Variants of a minibinder against the phage gp6-like head-tail connector protein

Target, the phage gp6-like head-tail connector protein: MYVNLQQLKKHLNIDSSFHEDDEYLCDLEQAAELAVERHIDDKLENILIASGRTTLPPPLVQSILILTANLYANRESIAFSSHTELPYSLTYLLDLYKNYSKKFTGGKEKVQQ

Starting binder: SNEDEKGMTPDQKKMYRLVFSLFSMAIAEALETFADSKKKKLFAIDRAEKLVEEFSRDQNMKMNALLALIRKAKAEVEAQ

A model of the two together, with the target as the first chain:
């Protein structure tokens, strides 16, 4: 879970002492991570390896926060749908990270662009 | 960015500011992450420019301030 529960609660304006949705919020964050990974055709772990970072790039952190907040705000819709859809504006940002580890891996074949 | 926002609805302003913020962060992140590689910096900046241009066309939304920021960053990296 690359976005911690405190960040989620702060973003959602949830009181830090309110714990009743903690497990649900973590489940939504994992769903958001998978949706991001599916869009970029990459694993977040591999992005960390390729970038040399110990924490996700801030734009990816924000994308996960925004998607999790959308899922939380629309929790009844999640109950009736098996799909997690990305907000339109996020897909343009996430395209920056499409196939990131393949393009920026220093120890393997490098992207020449 | 204030010139780009003229005539926008509140919802359009929210979208404009989100895209501006996210891409500004992405440029700063790329410059930090790829500090040792002019080539990787330029690759990331060029991709950002193309995606913002595509977003601007698809939404019929002026992104002149963000594009100017991206192009300034490109010129600064090219001069390194």
């Amino acid at each position: 879970m690359y976005v911690n529960l405190q960040q989620l609660k702060k973003h959602l304006n949830i009181d830090s002492s309110f714990h009743e949705d903690d497990e649900y919020l973590c489940d939504l964050e994992q769903a958001a991570e998978l949706a991001v990974e599916r869009h970029i055709d990459d694993k977040l772990e591999n992005i960390l390896i390729a970038s040399g970072r110990t924490t996700l790039p801030p734009p990816l952190v924000q994308s996960i926060l925004i998607l999790t907040a959308n899922l939380y705000a629309n929790r009844e819709s999640i109950a009736f749908s098996s799909h997690t859809e990305l907000p339109y504006s996020l897909t343009y940002l996430l395209d920056l990270y499409k196939n990131y580890s393949k393009k920026f891996t220093g120890g393997k074949e490098k992207v020449q662009q | 960015s204030n010139e780009d926002e003229k005539g926008m609805t509140p919802d359009q302003k929210k979208m404009y500011r989100l895209v501006f913020s996210l891409f500004s962060m992405a440029i700063a992140e790329a410059l930090e992450t790829f500090a040792d590689s002019k080539k990787k910096k330029l690759f990331a900046i060029d991709r950002a420019e193309k995606l913002v241009e595509e977003f601007s066309r698809d939404q019929n939304m002026k992104m002149n301030a963000l594009l100017a920021l991206i192009r300034k960053a490109k010129a600064e990296v090219e001069a390194q």

All structures and effects on binding described here were computed predictions, not measurements.

1. The binder mutant with p.Leu22Phe, p.Glu32Tyr and p.Thr33Tyr was predicted to bind far less avidly than the starting design, which remained the baseline. On helix 1, Leu22 had rested against target Gln62 and Leu93, Thr33 had met target Ser51, and Glu32 had lacked a regular partner. The mutant could not be placed reliably, so no single mutation could be blamed.

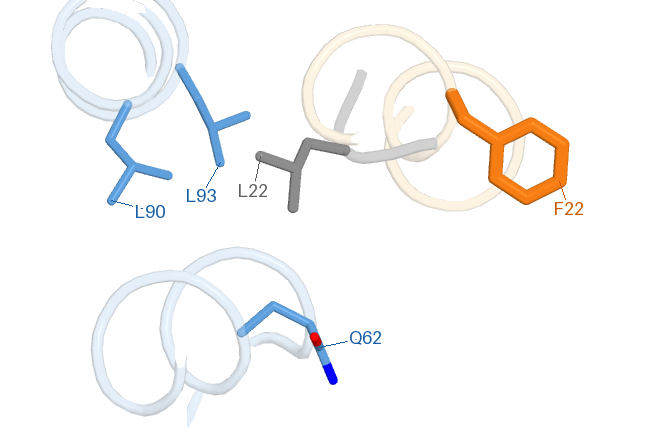
Mutation p.Leu22Phe laid onto the baseline pose, with the old side chain in gray, the new in orange, and target Gln62, Leu90 and Leu93 in blue. Each close-up shows one of several predicted models, with close polar atoms joined by dashes; some don't hold up in repeat predictions, and the text doesn't count them.

2. For p.Lys39Ser, predicted affinity was similar to the baseline's, and the mutation was not kept. Neither side chain at this helix 2 position engaged the target consistently. Binder Phe23 lost touch with target Leu96 at no apparent cost.

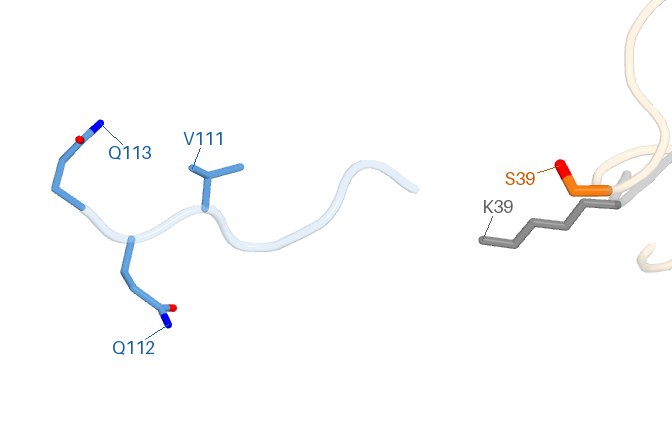
Mutation p.Lys39Ser, with target Val111, Gln112 and Gln113.

3. The combination p.Leu22Tyr, p.Phe34Tyr and p.Phe43Gln was modelled as far looser than the baseline and was dropped. Leu22 had contacted target Gln62 and Leu93, while the two phenylalanines had together covered target Tyr100, Lys103 and Phe104. Polar groups may have suited these largely nonpolar contacts poorly, but there was no dependable complex to inspect.

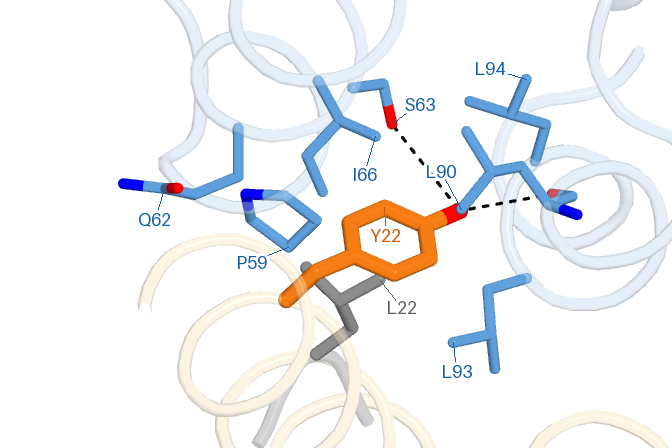
Mutation p.Leu22Tyr, with target residues including Pro59, Gln62 and Leu93.

4. With p.Leu51Lys, the binder ranked far above the baseline in predicted binding and replaced it. Lysine preserved leucine's contacts with target Asp95 and Leu96 and added a salt bridge to Asp95, as its hydrocarbon stem and charged tip allow. Elsewhere, binder Glu32 paired with target Arg53, and binder Ala48 reached target Leu96. In this background, the gain may have come from these changes together.

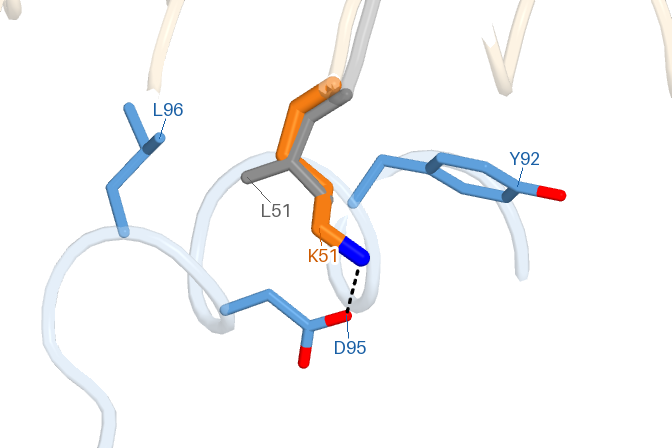
Mutation p.Leu51Lys, with target Tyr92, Asp95 and Leu96.

5. The computed verdict on p.Phe23Val was greatly worsened binding, so Phe23 stayed. Its ring had spanned target Tyr92, Leu93 and Leu96, along one face of a helix. Valine was probably too short to cover that patch, and the mutant found no convincing position on the target.

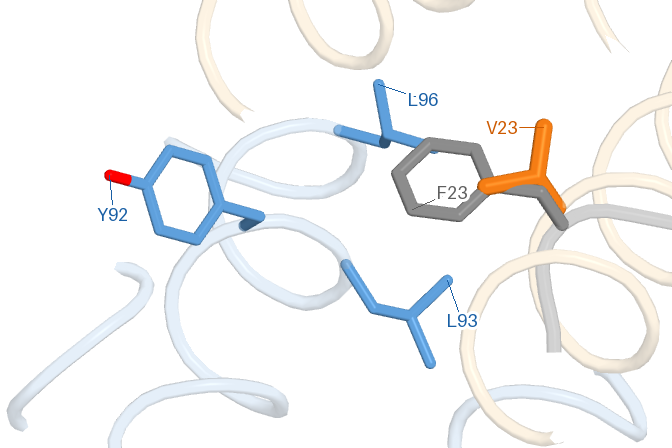
Mutation p.Phe23Val, with target Tyr92, Leu93 and Leu96.

6. Incorporating p.Glu29Ala, p.Phe34Trp and p.Arg47Lys was expected to reduce affinity sharply, and the baseline stood. Glu29 had lain along target Pro57, Pro58 and Pro59 and hydrogen-bonded to target Tyr97. Phe34 had met target Tyr100 and Phe104, and Arg47 had bonded to the backbone of target Asp95. Lost hydrogen bonds or the larger ring could have been responsible, but the mutant's placement was too uncertain to tell.

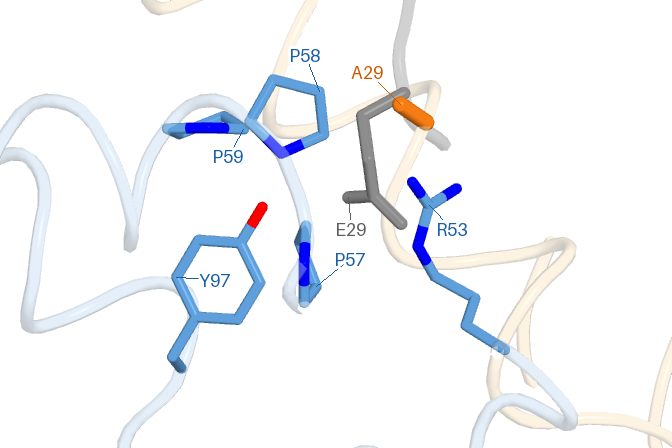
Mutation p.Glu29Ala laid onto the baseline pose, with target Arg53, Pro57 to Pro59 and Tyr97.

7. The p.Met15Thr, p.Ala44Phe and p.Lys50Asp mutant was predicted to bind more avidly and became the baseline. Met15 had only grazed target Ser89, whereas Thr15 hydrogen-bonded to target Glu85. Phe44 reached target Leu96 and Tyr97, where alanine had made no lasting contact, and position 50 stayed unengaged. Binder Ala26 gained target Pro59, while the Glu32 salt bridge and some contacts with target Tyr88 disappeared. Burying the new ring plausibly helped, although it was not tested alone.

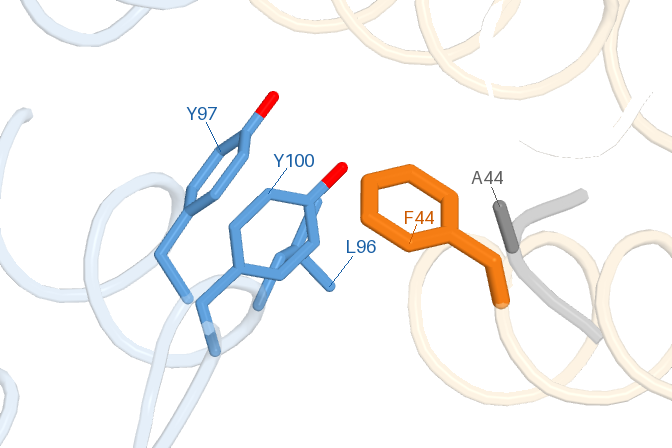
Mutation p.Ala44Phe, with target Leu96, Tyr97 and Tyr100.

8. For p.Phe44Trp, modelled affinity was lower than the baseline's, and phenylalanine was retained. Tryptophan kept target Leu96 and Tyr97 and also touched target Tyr100, so the contacts did not explain the loss. The larger indole may have fitted less comfortably.

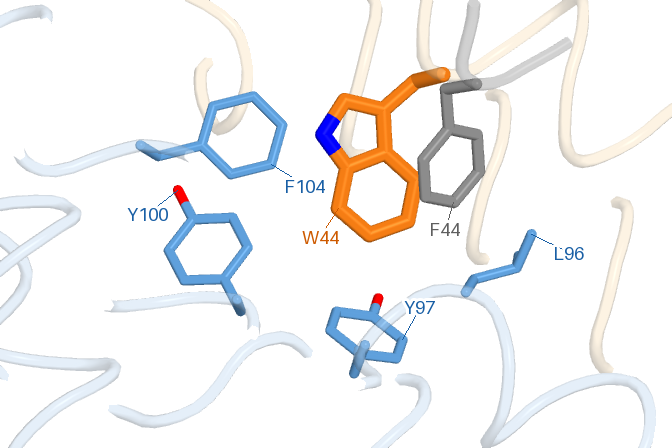
Mutation p.Phe44Trp, with target Leu96, Tyr97, Tyr100 and Phe104.

9. The p.Glu29Asp mutant came out tighter in the prediction and became the baseline. Like Glu29 in the preceding baseline, aspartate formed a salt bridge with target Arg53 and touched Pro57, but it exchanged target Pro59 for Pro58. Binder Thr33 gained a hydrogen bond to target Arg53, and binder Met25 lost target Pro58. The shorter acid perhaps held the arginine where both binder residues could engage it.

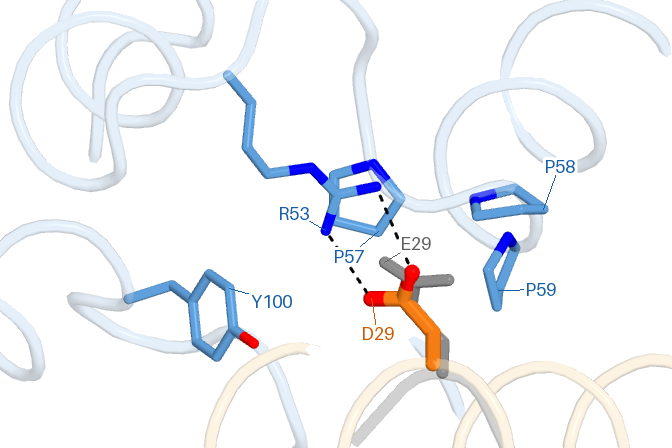
Mutation p.Glu29Asp, with target Arg53, Pro57 to Pro59 and Tyr100.

10. With p.Lys39Asp, the binder ranked alongside the baseline in predicted binding, and Lys39 stayed. Lysine had by now been touching target Gln112, whereas aspartate had no stable partner. Neither this loop contact nor the charge seemed to matter much.

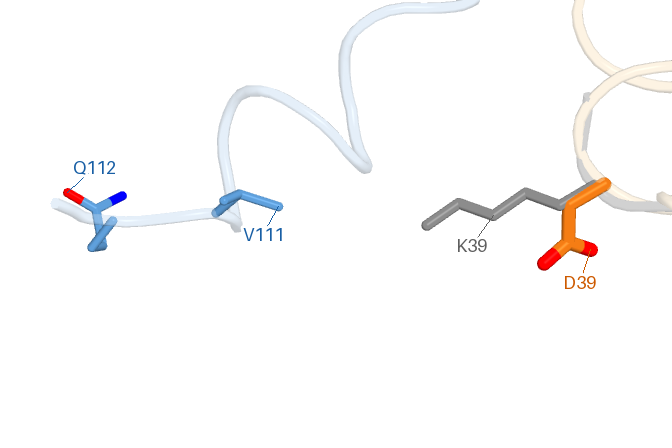
Mutation p.Lys39Asp, with target Val111 and Gln112.

11. The computed verdict on the reversion p.Lys51Leu was steady binding, and the baseline kept Lys51. Leucine still lay against target Asp95 and Leu96, but the salt bridge vanished, as did binder Arg47's hydrogen bonds to their backbone. The contacts did not explain why this cost so little, given lysine's large effect in mutant 4. The intervening mutations may have made the interface less dependent on it.

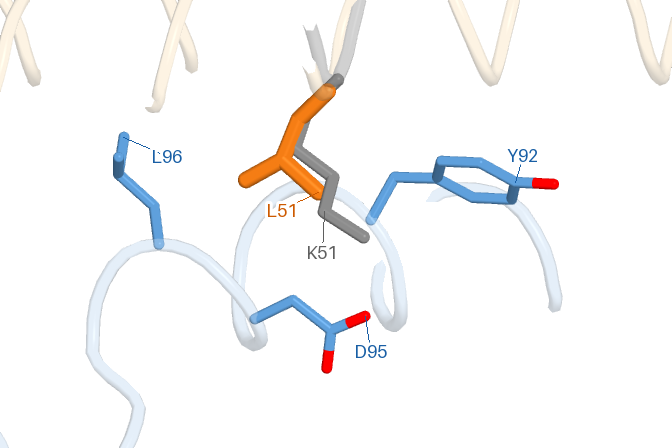
Mutation p.Lys51Leu, with target Tyr92, Asp95 and Leu96.

12. Incorporating p.Leu22Gly, p.Met25Glu and p.Glu54His was expected to reduce affinity, and none was kept. Leu22 and Met25 had together covered target Pro59, Gln62 and Leu93, and Glu54 had leaned on target Tyr92. All three replacements made only glancing contacts, and the interface rearranged around target Lys103 and Phe104. Trading leucine for glycine, which removes nonpolar surface and tends to destabilize helices, was a plausible cause but was not isolated.

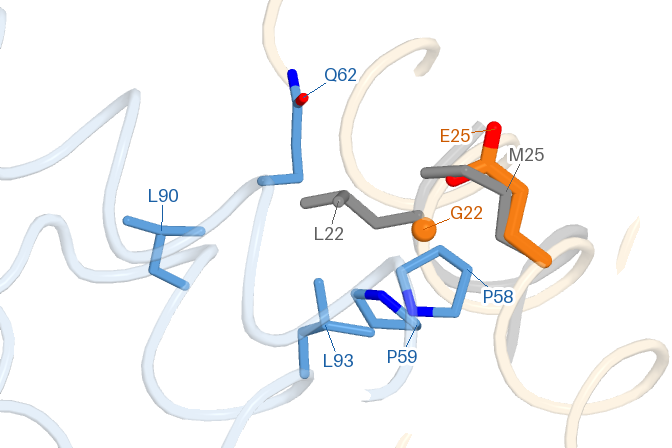
Mutations p.Leu22Gly and p.Met25Glu, with target Pro58, Pro59, Gln62, Leu90 and Leu93.

13. The p.Lys39Leu, p.Asp58Glu and p.Gln59Asn mutant was predicted to bind much as the baseline did and was set aside. Glu58 preserved aspartate's hydrogen bonds to target Tyr88 and Tyr92, suggesting that either acid could serve. Leu39 gave up target Gln112, and Asn59 only brushed target Tyr88, where glutamine had rested.

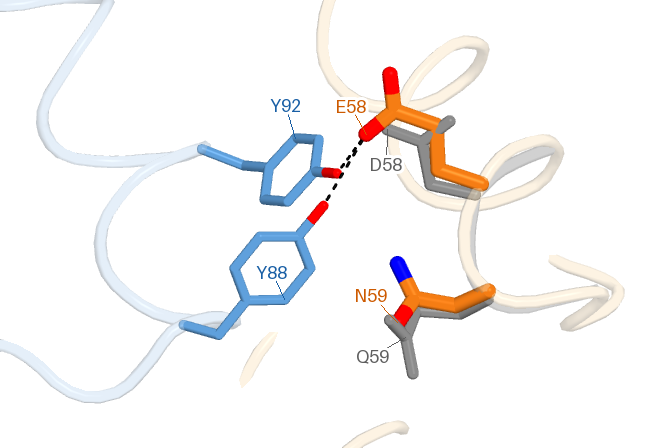
Mutations p.Asp58Glu and p.Gln59Asn, with target Tyr88 and Tyr92.

14. For p.Phe23Val, now made in the current baseline, predicted affinity was lower, and Phe23 again stayed. This time the complex could be interpreted: valine lost target Tyr92 and Leu96 and scarcely reached Leu93. New contacts from binder Met25 to target Pro58 and binder Ala26 to target Tyr97 apparently did not make up for the ring.

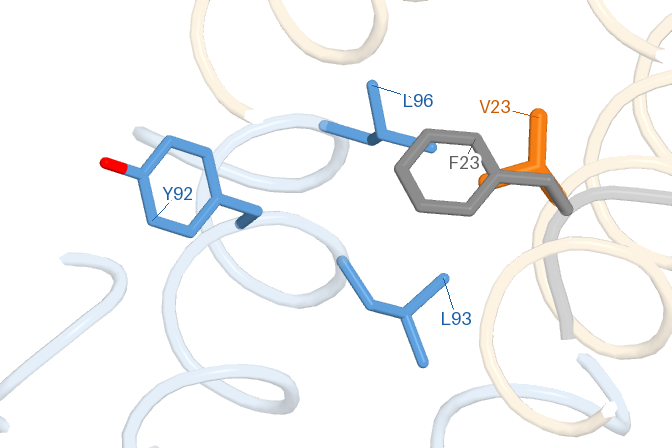
Mutation p.Phe23Val, with target Tyr92, Leu93 and Leu96.

15. The p.Met25Ser mutant was about indistinguishable from the baseline in modelled binding and was not carried forward. Methionine had lain against target Pro59 and Gln62, while serine merely skimmed target Pro58 and Pro59. The long side chain therefore seemed to contribute little.

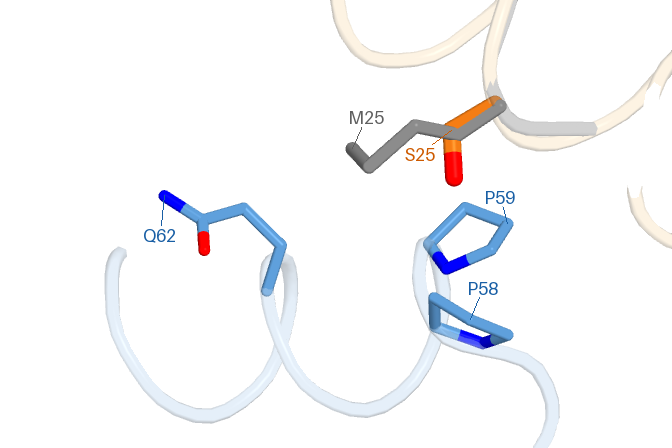
Mutation p.Met25Ser, with target Pro58, Pro59 and Gln62.

16. With p.Phe23Tyr, p.Arg47Val and p.Gln59Asp, the binder ranked far below the baseline in predicted binding, and all three were dropped. They added a hydroxyl to the ring facing target Tyr92, Leu93 and Leu96, removed the side chain bonded to the backbone of target Asp95 and Leu96, and put a charge beside target Tyr88. No trustworthy complex emerged, and their effects could not be separated.

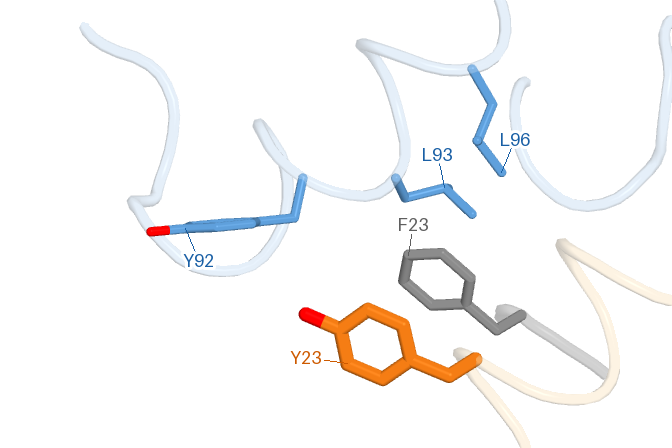
Mutation p.Phe23Tyr laid onto the baseline pose, with target Tyr92, Leu93 and Leu96.

The best design was mutant 9, which carried p.Met15Thr, p.Glu29Asp, p.Ala44Phe, p.Lys50Asp and p.Leu51Lys and was predicted to bind far better than the start.

Final binder: SNEDEKGMTPDQKKTYRLVFSLFSMAIADALETFADSKKKKLFFIDRAEDKVEEFSRDQNMKMNALLALIRKAKAEVEAQ

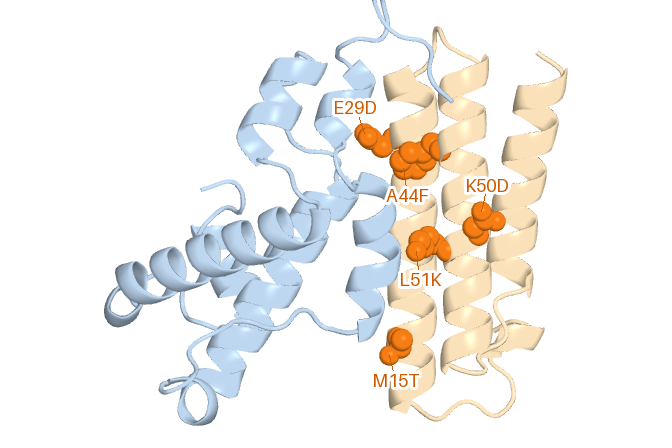
The final complex, with the target in pale blue, the binder in pale orange and side chains that differ from the start as orange spheres.

The predictions favored a binder that covered the helical surface around target Tyr92, Leu93, Leu96 and Tyr97 with well-sized nonpolar side chains. Binder Phe23 had the clearest support, and phenylalanine outperformed tryptophan at position 44. Binder Leu22, against target Pro59, Gln62 and Leu93, and binder Phe34, against target Tyr100 and Phe104, also looked worth preserving, although they were changed only in combinations.

Around that core, the predictions favored aspartate over glutamate at binder position 29, facing target Arg53. Lysine at binder position 51, facing target Asp95, helped greatly in one background and was dispensable in another. The contacts also argued for keeping binder Arg47 on the target backbone and an acid at position 58 beside target Tyr88 and Tyr92. Binder position 39 tolerated varied side chains, and position 25 accepted serine. The changes to avoid were valine at 23, tryptophan at 44 and, less certainly, replacing binder Leu22, Phe34 or Arg47.